# Side-chain replacements in a minibinder against a Hyphomicrobiales regulatory protein

Target sequence: MPRPKVGERRNTPSLRPVAAPRSSNSRAAMFRDVVMLLYATTGRLQRLKRLVASTMNLNSTEYSIVAALYRLDPKAGVRVRDIANYLHMAPENVTTTVGGLVKSKWVVKAFDPNDARAVTVTLHRSARQRIDRLTEELADINDVWFRDMTPAEILQFSKYLERMLDGFDAAYQKASDKFQSPLNRGRDVL

Starting binder, 83 residues: SVRSARRLARRVVRLFFFFGSDERALSFLEAGMEEAAREGPEALRAFRRAFLSLFERRFSRRLRRPEGDDPLYRRVMRRLYRA

In silico complex, binder last:
């Protein structure tokens, strides 16, 4: 459900728990509503992320990598592949962005002690201190944003989000099969 | 299961540090312990170990004083080891 309209609060029974959908039209409408709410929520989250990143002179991608390293907090560093997998980004994009972050002293590169062919990445010490302070400030903001949800609801919401992430590759493959034309590739039977 | 309890512990630690309110953070710990307990005593023990390990790693990086002196740390320990 999108954010409430400006200056208006809906107290109608239609905003209370609705009986389970009983028709395909009702189910389709509810599905479209969920997708639109997800768009609106992730758009707001990205807007907040850009604000936070700009206060640190980072673009959104740079901030995402720095935040990922902080959250993963590995003692031996994190491989570029692991960062890319965590963020759902192309590895070459992560490699390029990390290069800039090294120059700006946000991160440090090293060789993986267990695989000399692999480069690992960690936060620069000064970067970690800045992110520690930011995390405390963001925690207060998160308290405001989630004020109307209980801990149990938020925990369950986290599980739903993980299920959606786990299902994405299969859904994307089905979409690719349906909307990308394998027949136009000459169908290797030629 | 032990594997699902460890996954739950990771979620709960992440949410614990996502919010600024100590009461809210402790409520996440309580909710996680209740869920693990519903799966049985083995799952609860696995949850406690995993949560403590992850929690201390993140919490100790922010401390310069003995771990037992921090009021939040003590509240977490009381929650983890009460029935």
């Amino acid at each position: 459900m999108p954010r409430p309209k400006v200056g208006e609060r809906r107290n109608t029974p239609s905003l209370r728990p609705v009986a389970a959908p009983r028709s395909s039209n009702s189910r389709a409408a509810m599905f479209r509503d969920v997708v639109m709410l997800l768009y609106a929520t992730t758009g707001r989250l990205q807007r907040l992320k850009r604000l936070v990143a700009s206060t640190m002179n980072l673009n959104s991608t740079e901030y995402s990598i720095v935040a990922a390293l902080y959250r993963l907090d590995p003692k031996a560093g994190v491989r570029v592949r692991d960062i890319a997998n965590y963020l759902h980004m192309a590895p070459e994009n992560v490699t390029t962005t990390v290069g800039g972050l090294v120059k700006s002293k946000w991160v440090v590169k090293a060789f993986d002690p267990n695989d000399a062919r692999a480069v690992t990445v960690t936060l620069h010490r000064s970067a970690r201190q800045r992110i520690d302070r930011l995390t405390e400030e963001l925690a207060d903001i998160n308290d405001v944003w989630f004020r109307d949800m209980t801990p149990a609801e938020i925990l369950q919401f986290s599980k739903y989000l993980e299920r959606m992430l786990d299902g994405f590759d299969a859904a994307y493959q089905k979409a690719s099969d349906k909307f990308q034309s394998p027949l136009n590739r000459g169908r290797d039977v030629l | 299961s032990v594997r699902s309890a460890r996954r739950l512990a990771r979620r709960v630690v992440r949410l614990f540090f996502f919010f600024g309110s100590d009461e809210r953070a402790l409520s996440f710990l309580e909710a996680g312990m209740e869920e693990a307990a519903r799966e049985g005593p083995e799952a609860l023990r696995a949850f406690r170990r995993a949560f403590l390990s992850l929690f201390e790693r993140r919490f100790s990086r922010r401390l310069r004083r003995p771990e037992g002196d921090d009021p939040l740390y003590r509240r977490v320990m009381r929650r983890l080891y009460r029935a």

The site lay mostly on target helices. Binder helices 1 and 2 met a nonpolar patch formed by target F146, P151, I154 and L155, while the loop between them reached target N142 and D143. Binder helix 3 approached target D73. Every structure and binding outcome described here was computed, not measured.

Each mutant was compared with the parent sequence, the best design up to that point.

## F17H/R24E

Binder F17 had no stable target contact, and R24 grazed target D143, F146 and R147. The predicted call was greatly reduced binding. No reliable pose emerged. Glutamate may have been repelled by D143, although F17H could also have contributed.

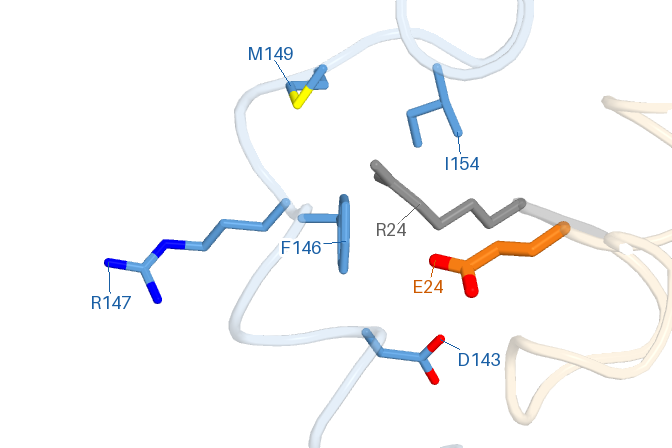
R24E near target D143, F146 and R147, with the old side chain gray, the new one orange and target residues blue. In every panel, a dashed line is a polar contact in that particular model; a bond that most other predictions lack is treated as absent in the text.

## R11M/R24Y

Binder R11 lay against target L155 and K159 and formed a salt bridge with E162; R24 sat lightly near D143. This mutant was predicted to bind about as well as the parent sequence, which was retained. M11 traded the salt bridge for packing along target L155, S158, K159 and E162. Y24 met P151 and I154 and hydrogen-bonded to the M149 backbone. Gains and losses may have cancelled.

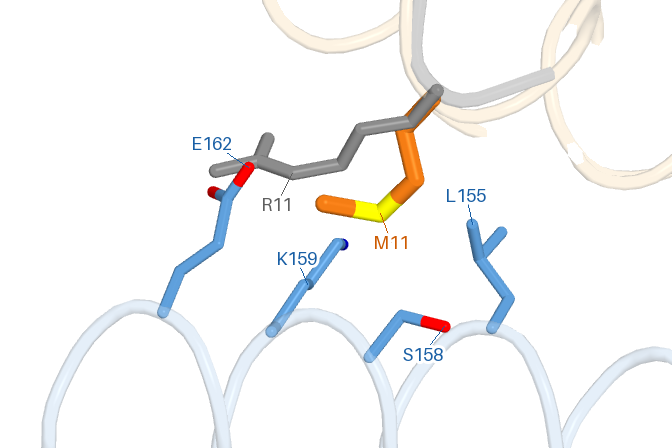
R11M beside target L155, S158, K159 and E162.

## F18E/F19V

Binder F18 and F19 both rested on target N142 and F146, with F19 also reaching D143 and I154. With these replacements, the binder was expected to bind worse. Its placement became uncertain. A carboxylate and a small branched side chain probably could not cover the surface that the rings had buried.

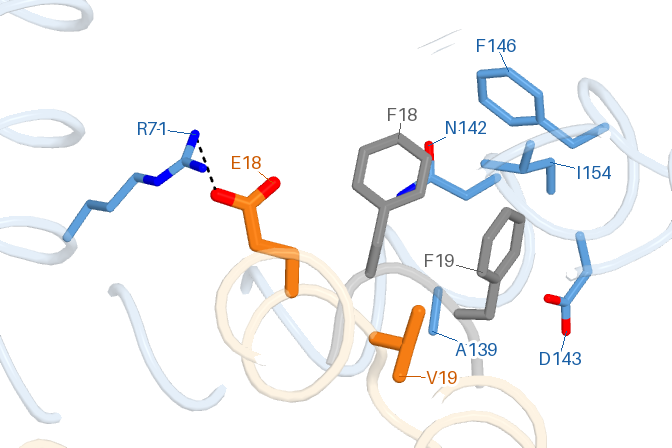
F18E/F19V near target N142, D143, F146 and I154.

## F19L/F28W

Binder F19 spanned target N142, D143, F146 and I154, while F28 covered P151 and I154. Given F19L/F28W, the model expected diminished binding. W28 kept those partners, but L19 reached only N142 and F146. Despite new packing elsewhere, backbone hydrogen bonds from binder F18 to target N142 and binder G20 to target A139 disappeared, suggesting that the loop had shifted.

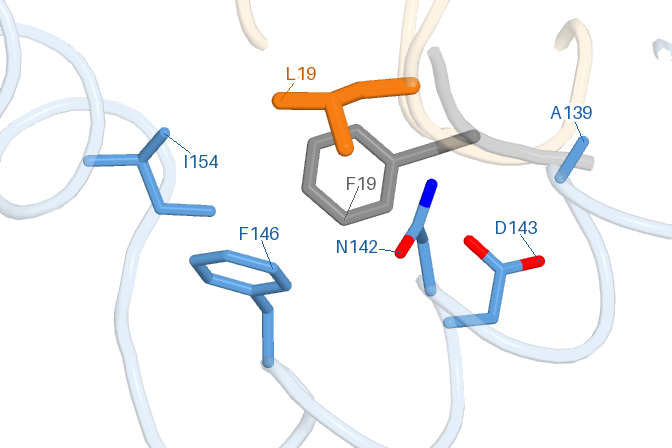
F19L near target N142, D143, F146 and I154.

## L8Y/R61Y

Binder L8 touched target L155, and R61 formed a salt bridge with D73 near the like-charged R128. Upon these replacements, the complex was predicted to form far less readily. No dependable pose remained. Crowding at L155 or loss of the charge pair could have been responsible.

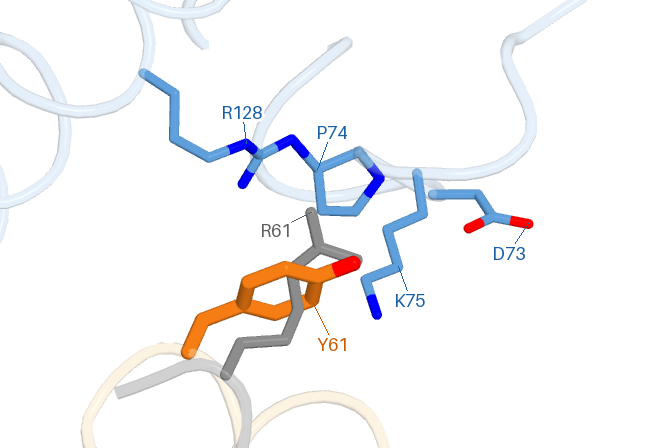
R61Y near target D73 and R128.

## G20E/R57Y

The backbone of binder G20 hydrogen-bonded to target A139 and D143, while R57 formed a salt bridge and a hydrogen bond with D73. Predicted binding moved sharply downward. The binder could not be placed reliably. Glutamate plausibly fitted poorly in a close-lying loop facing acidic residues, and tyrosine could not supply arginine's charge.

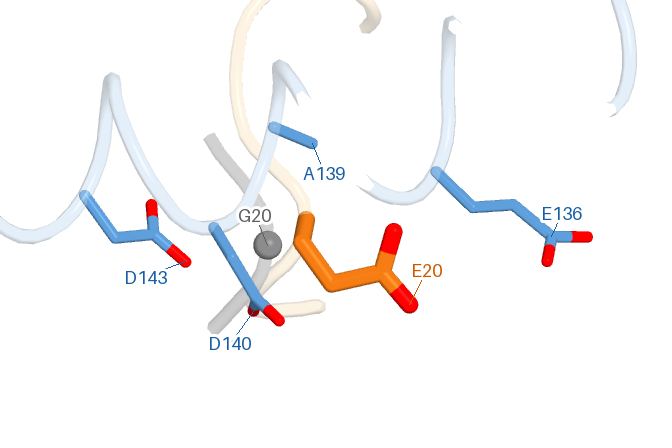
G20E near target E136, A139, D140 and D143.

## S27N/R62H

Binder S27 rested on target P151, and R62 brushed Y70 and T135. The prediction was essentially unchanged binding, so the parent sequence stayed. H62 gained a hydrogen bond to target Y70, while N27 kept only a faint contact with P151. These changes may have been minor or offsetting.

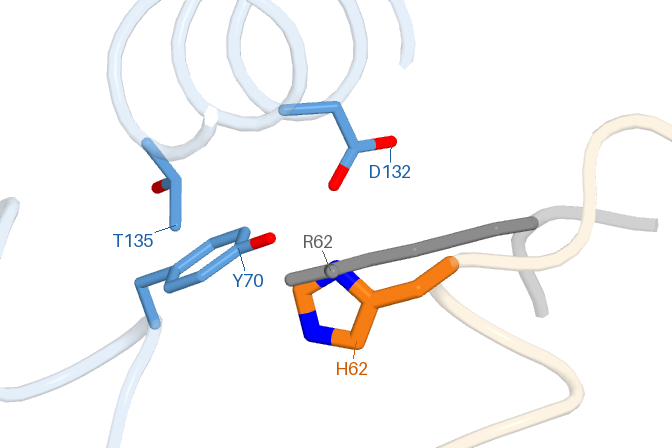
R62H near target Y70, D132 and T135.

## R11M/R48K

Binder R11 touched target L155 and K159 and paired with E162; R48 had no persistent contact. This mutant was predicted to bind better and became the parent sequence. M11 again lay along target L155, S158, K159 and E162, and binder R14 no longer sat near the like-charged target R71. Flexible, uncharged methionine plausibly suited this surface. K48 made no lasting contact, but R11M was never tested alone, so the credit remained shared.

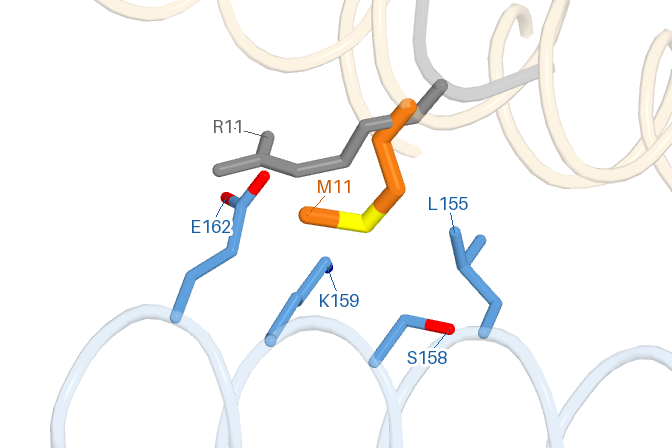
R11M with target L155, S158, K159 and E162.

## F19S/R24Y

Binder F19 bridged target N142, D143, F146 and I154, and R24 now formed a salt bridge with D143. With both replaced, the binder was expected to bind far worse. No convincing pose was found. Since R24Y had been tolerated in an earlier pairing, the likelier cause was serine leaving the ring's nonpolar footprint uncovered.

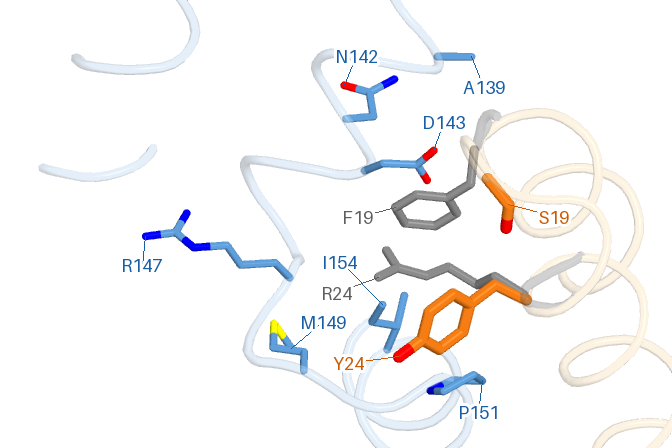
F19S/R24Y laid onto the earlier design's pose, near target N142, D143, P151 and I154.

## R24I/E30D

Binder R24 paired with target D143, whereas E30 had no regular partner. Given these replacements, the model expected weaker binding. I24 only grazed D143, and D30 stayed clear of the target. The lost salt bridge may have mattered, as may aspartate's poorer ability to support a helix.

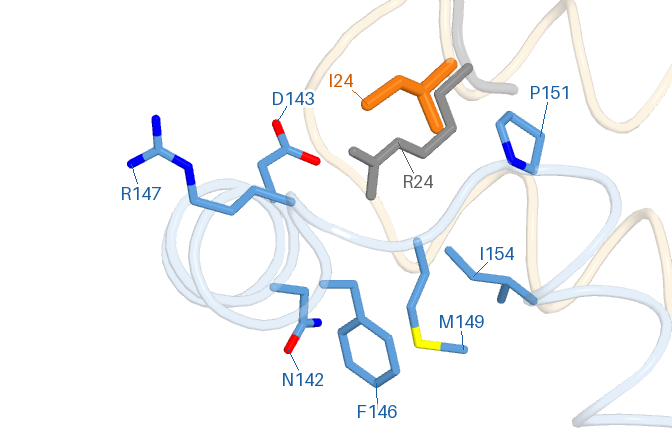
R24I near target D143, F146 and I154.

## R14D/F28I

Binder R14 now formed a salt bridge with target E162, and F28 covered P151 and I154. The complex was predicted to form more readily, and both replacements were carried forward. D14 had no consistent contact, and I28 touched only P151, so the contacts did not explain the gain.

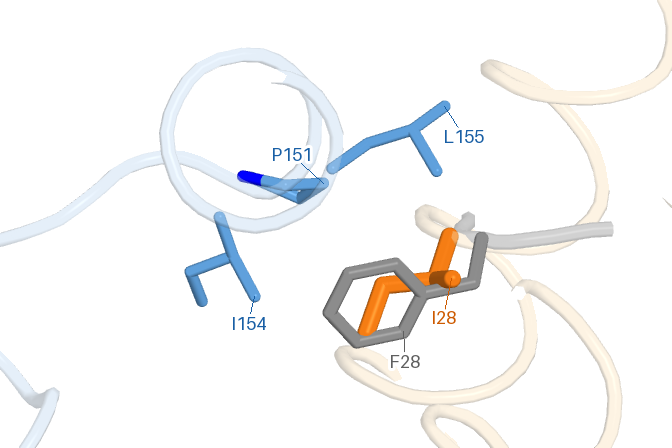
F28I beside target P151, I154 and L155.

## L15M/R24Y

Binder L15 sat on target I154 and L155, while R24 paired with D143. The predicted direction of binding was downward. M15 kept leucine's partners. Y24 exchanged the salt bridge for packing on target T150, P151 and I154 and hydrogen bonds to the M149 and T150 backbone, while binder R7 lost its packing on target E162. Added contacts perhaps failed to repay the lost charge pair, or methionine fitted less snugly.

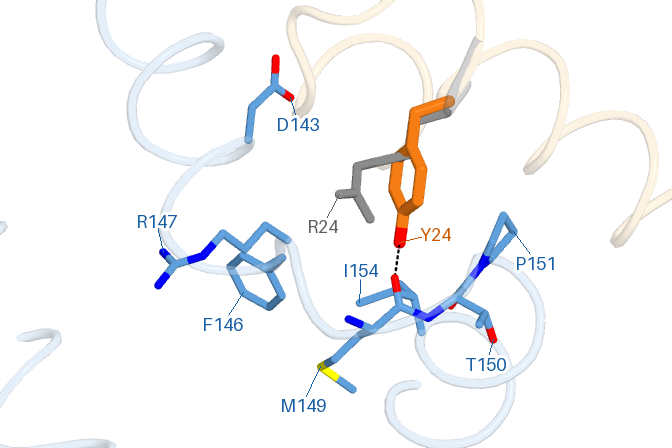
R24Y near target D143, M149, T150, P151 and I154.

## S21N/S27G

Binder S21 hydrogen-bonded through its backbone to target D143, and S27 touched P151. The predicted call was enhanced binding, making this the new parent sequence. N21 preserved the hydrogen bond, and G27 only skimmed P151. Binder V12, R24 and A31 gained packing on target L155, I154 and A152, respectively. The helices may have settled closer, though neither replacement was tested alone.

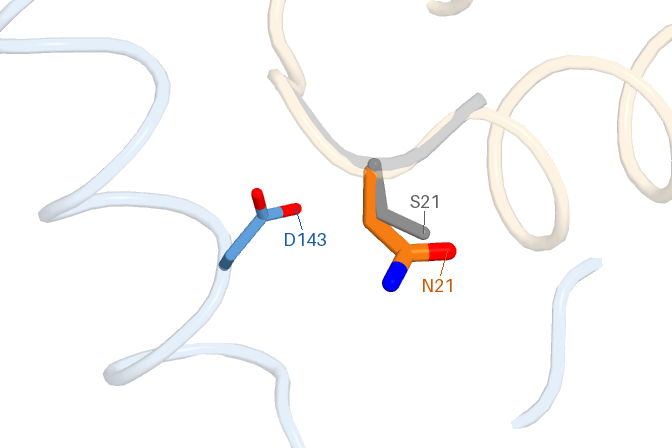
S21N beside target D143.

## E39A/L52A

Neither binder E39 nor L52 had a sustained target contact. The mutant was predicted to bind about the same and was not kept. Both alanines also stayed off the interface, which probably explained the tolerance, although binder A31 lost its contact with target A152.

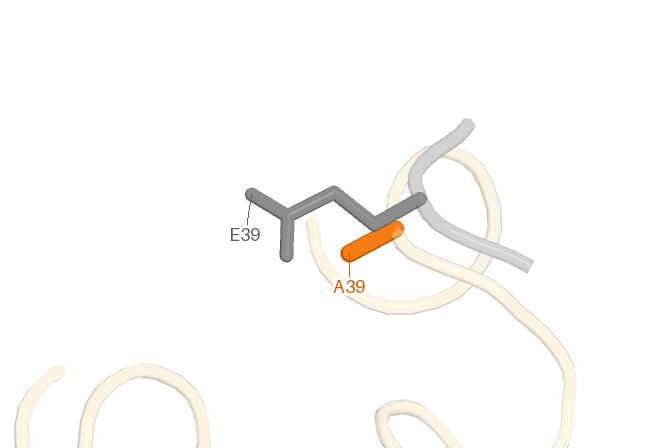
E39A, with no target residue close enough to be drawn.

## R24I/G68E

Binder R24 lay against target D143 and I154, forming a salt bridge with the former; G68 had no steady partner. With these replacements, the binder was expected to bind about equally well, and the parent sequence stood. I24 brushed D143, P151 and I154, while E68 made no stable contact. The salt bridge thus appeared dispensable in this setting.

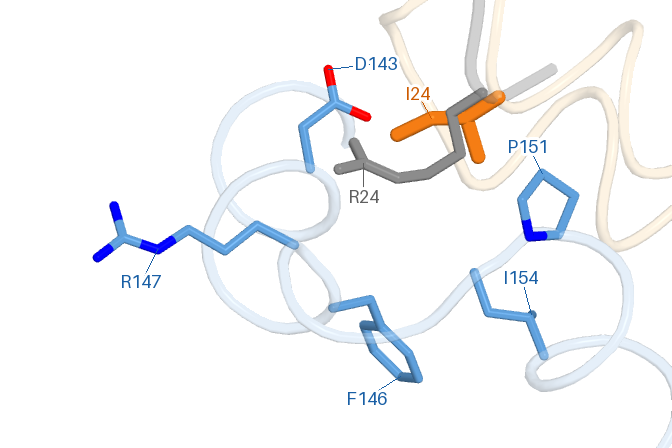
R24I near target D143, P151 and I154.

## L8A/N21G

Binder L8 touched target L155, and the N21 backbone hydrogen-bonded to D143. Given L8A/N21G, the model expected diminished binding. G21 kept the hydrogen bond, but A8 no longer reached L155, and binder E35 lost its packing on target K159. Reduced nonpolar coverage or a floppier loop could have explained the decline.

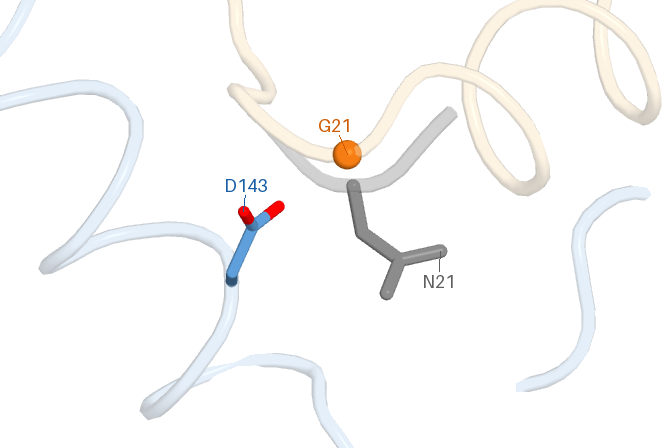
N21G beside target D143.

## The resulting design

The best design carried R11M/R14D/S21N/S27G/F28I/R48K. It was predicted to bind far better than the starting binder, with a confidently modelled interface. Here binder D14 formed a salt bridge with target R71, a possible late clue to the R14D/F28I result.

Final sequence: SVRSARRLARMVVDLFFFFGNDERALGILEAGMEEAAREGPEALRAFKRAFLSLFERRFSRRLRRPEGDDPLYRRVMRRLYRA

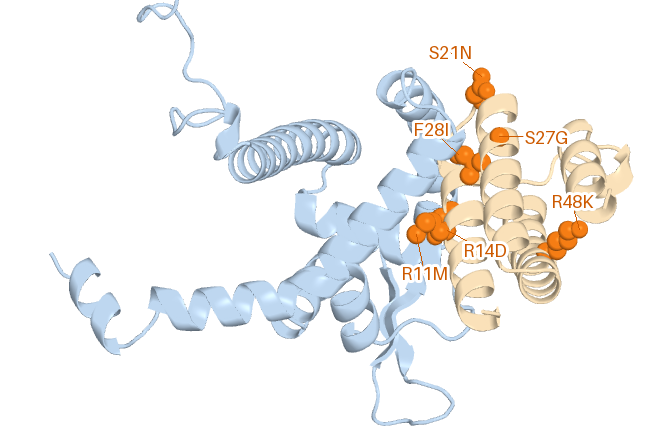
The final complex, with the target pale blue, the binder pale orange and side chains that differ from the start as orange spheres.

## What this target wants from a binder

The predictions favored nonpolar coverage of target F146, P151, I154 and L155: phenylalanines at binder 18 and 19, leucines at 8 and 15, methionine at 11 and isoleucine at 28. They also favored G20 and N21, whose backbones hydrogen-bonded to target D143, and a small residue at 27.

Complementary charges surrounded this core. Binder R7 paired with target E162 and D166, D14 with R71, E35 with K159, R61 with D73, and R24 with D143, though R24 was sometimes replaceable.

Predicted binding fell in mutants that shrank F19, put glutamate at 18, 20 or 24, changed L8, or put tyrosine at 57 or 61. Because replacements always came in pairs, these are changes to avoid provisionally, with the strongest case for leaving F19 intact.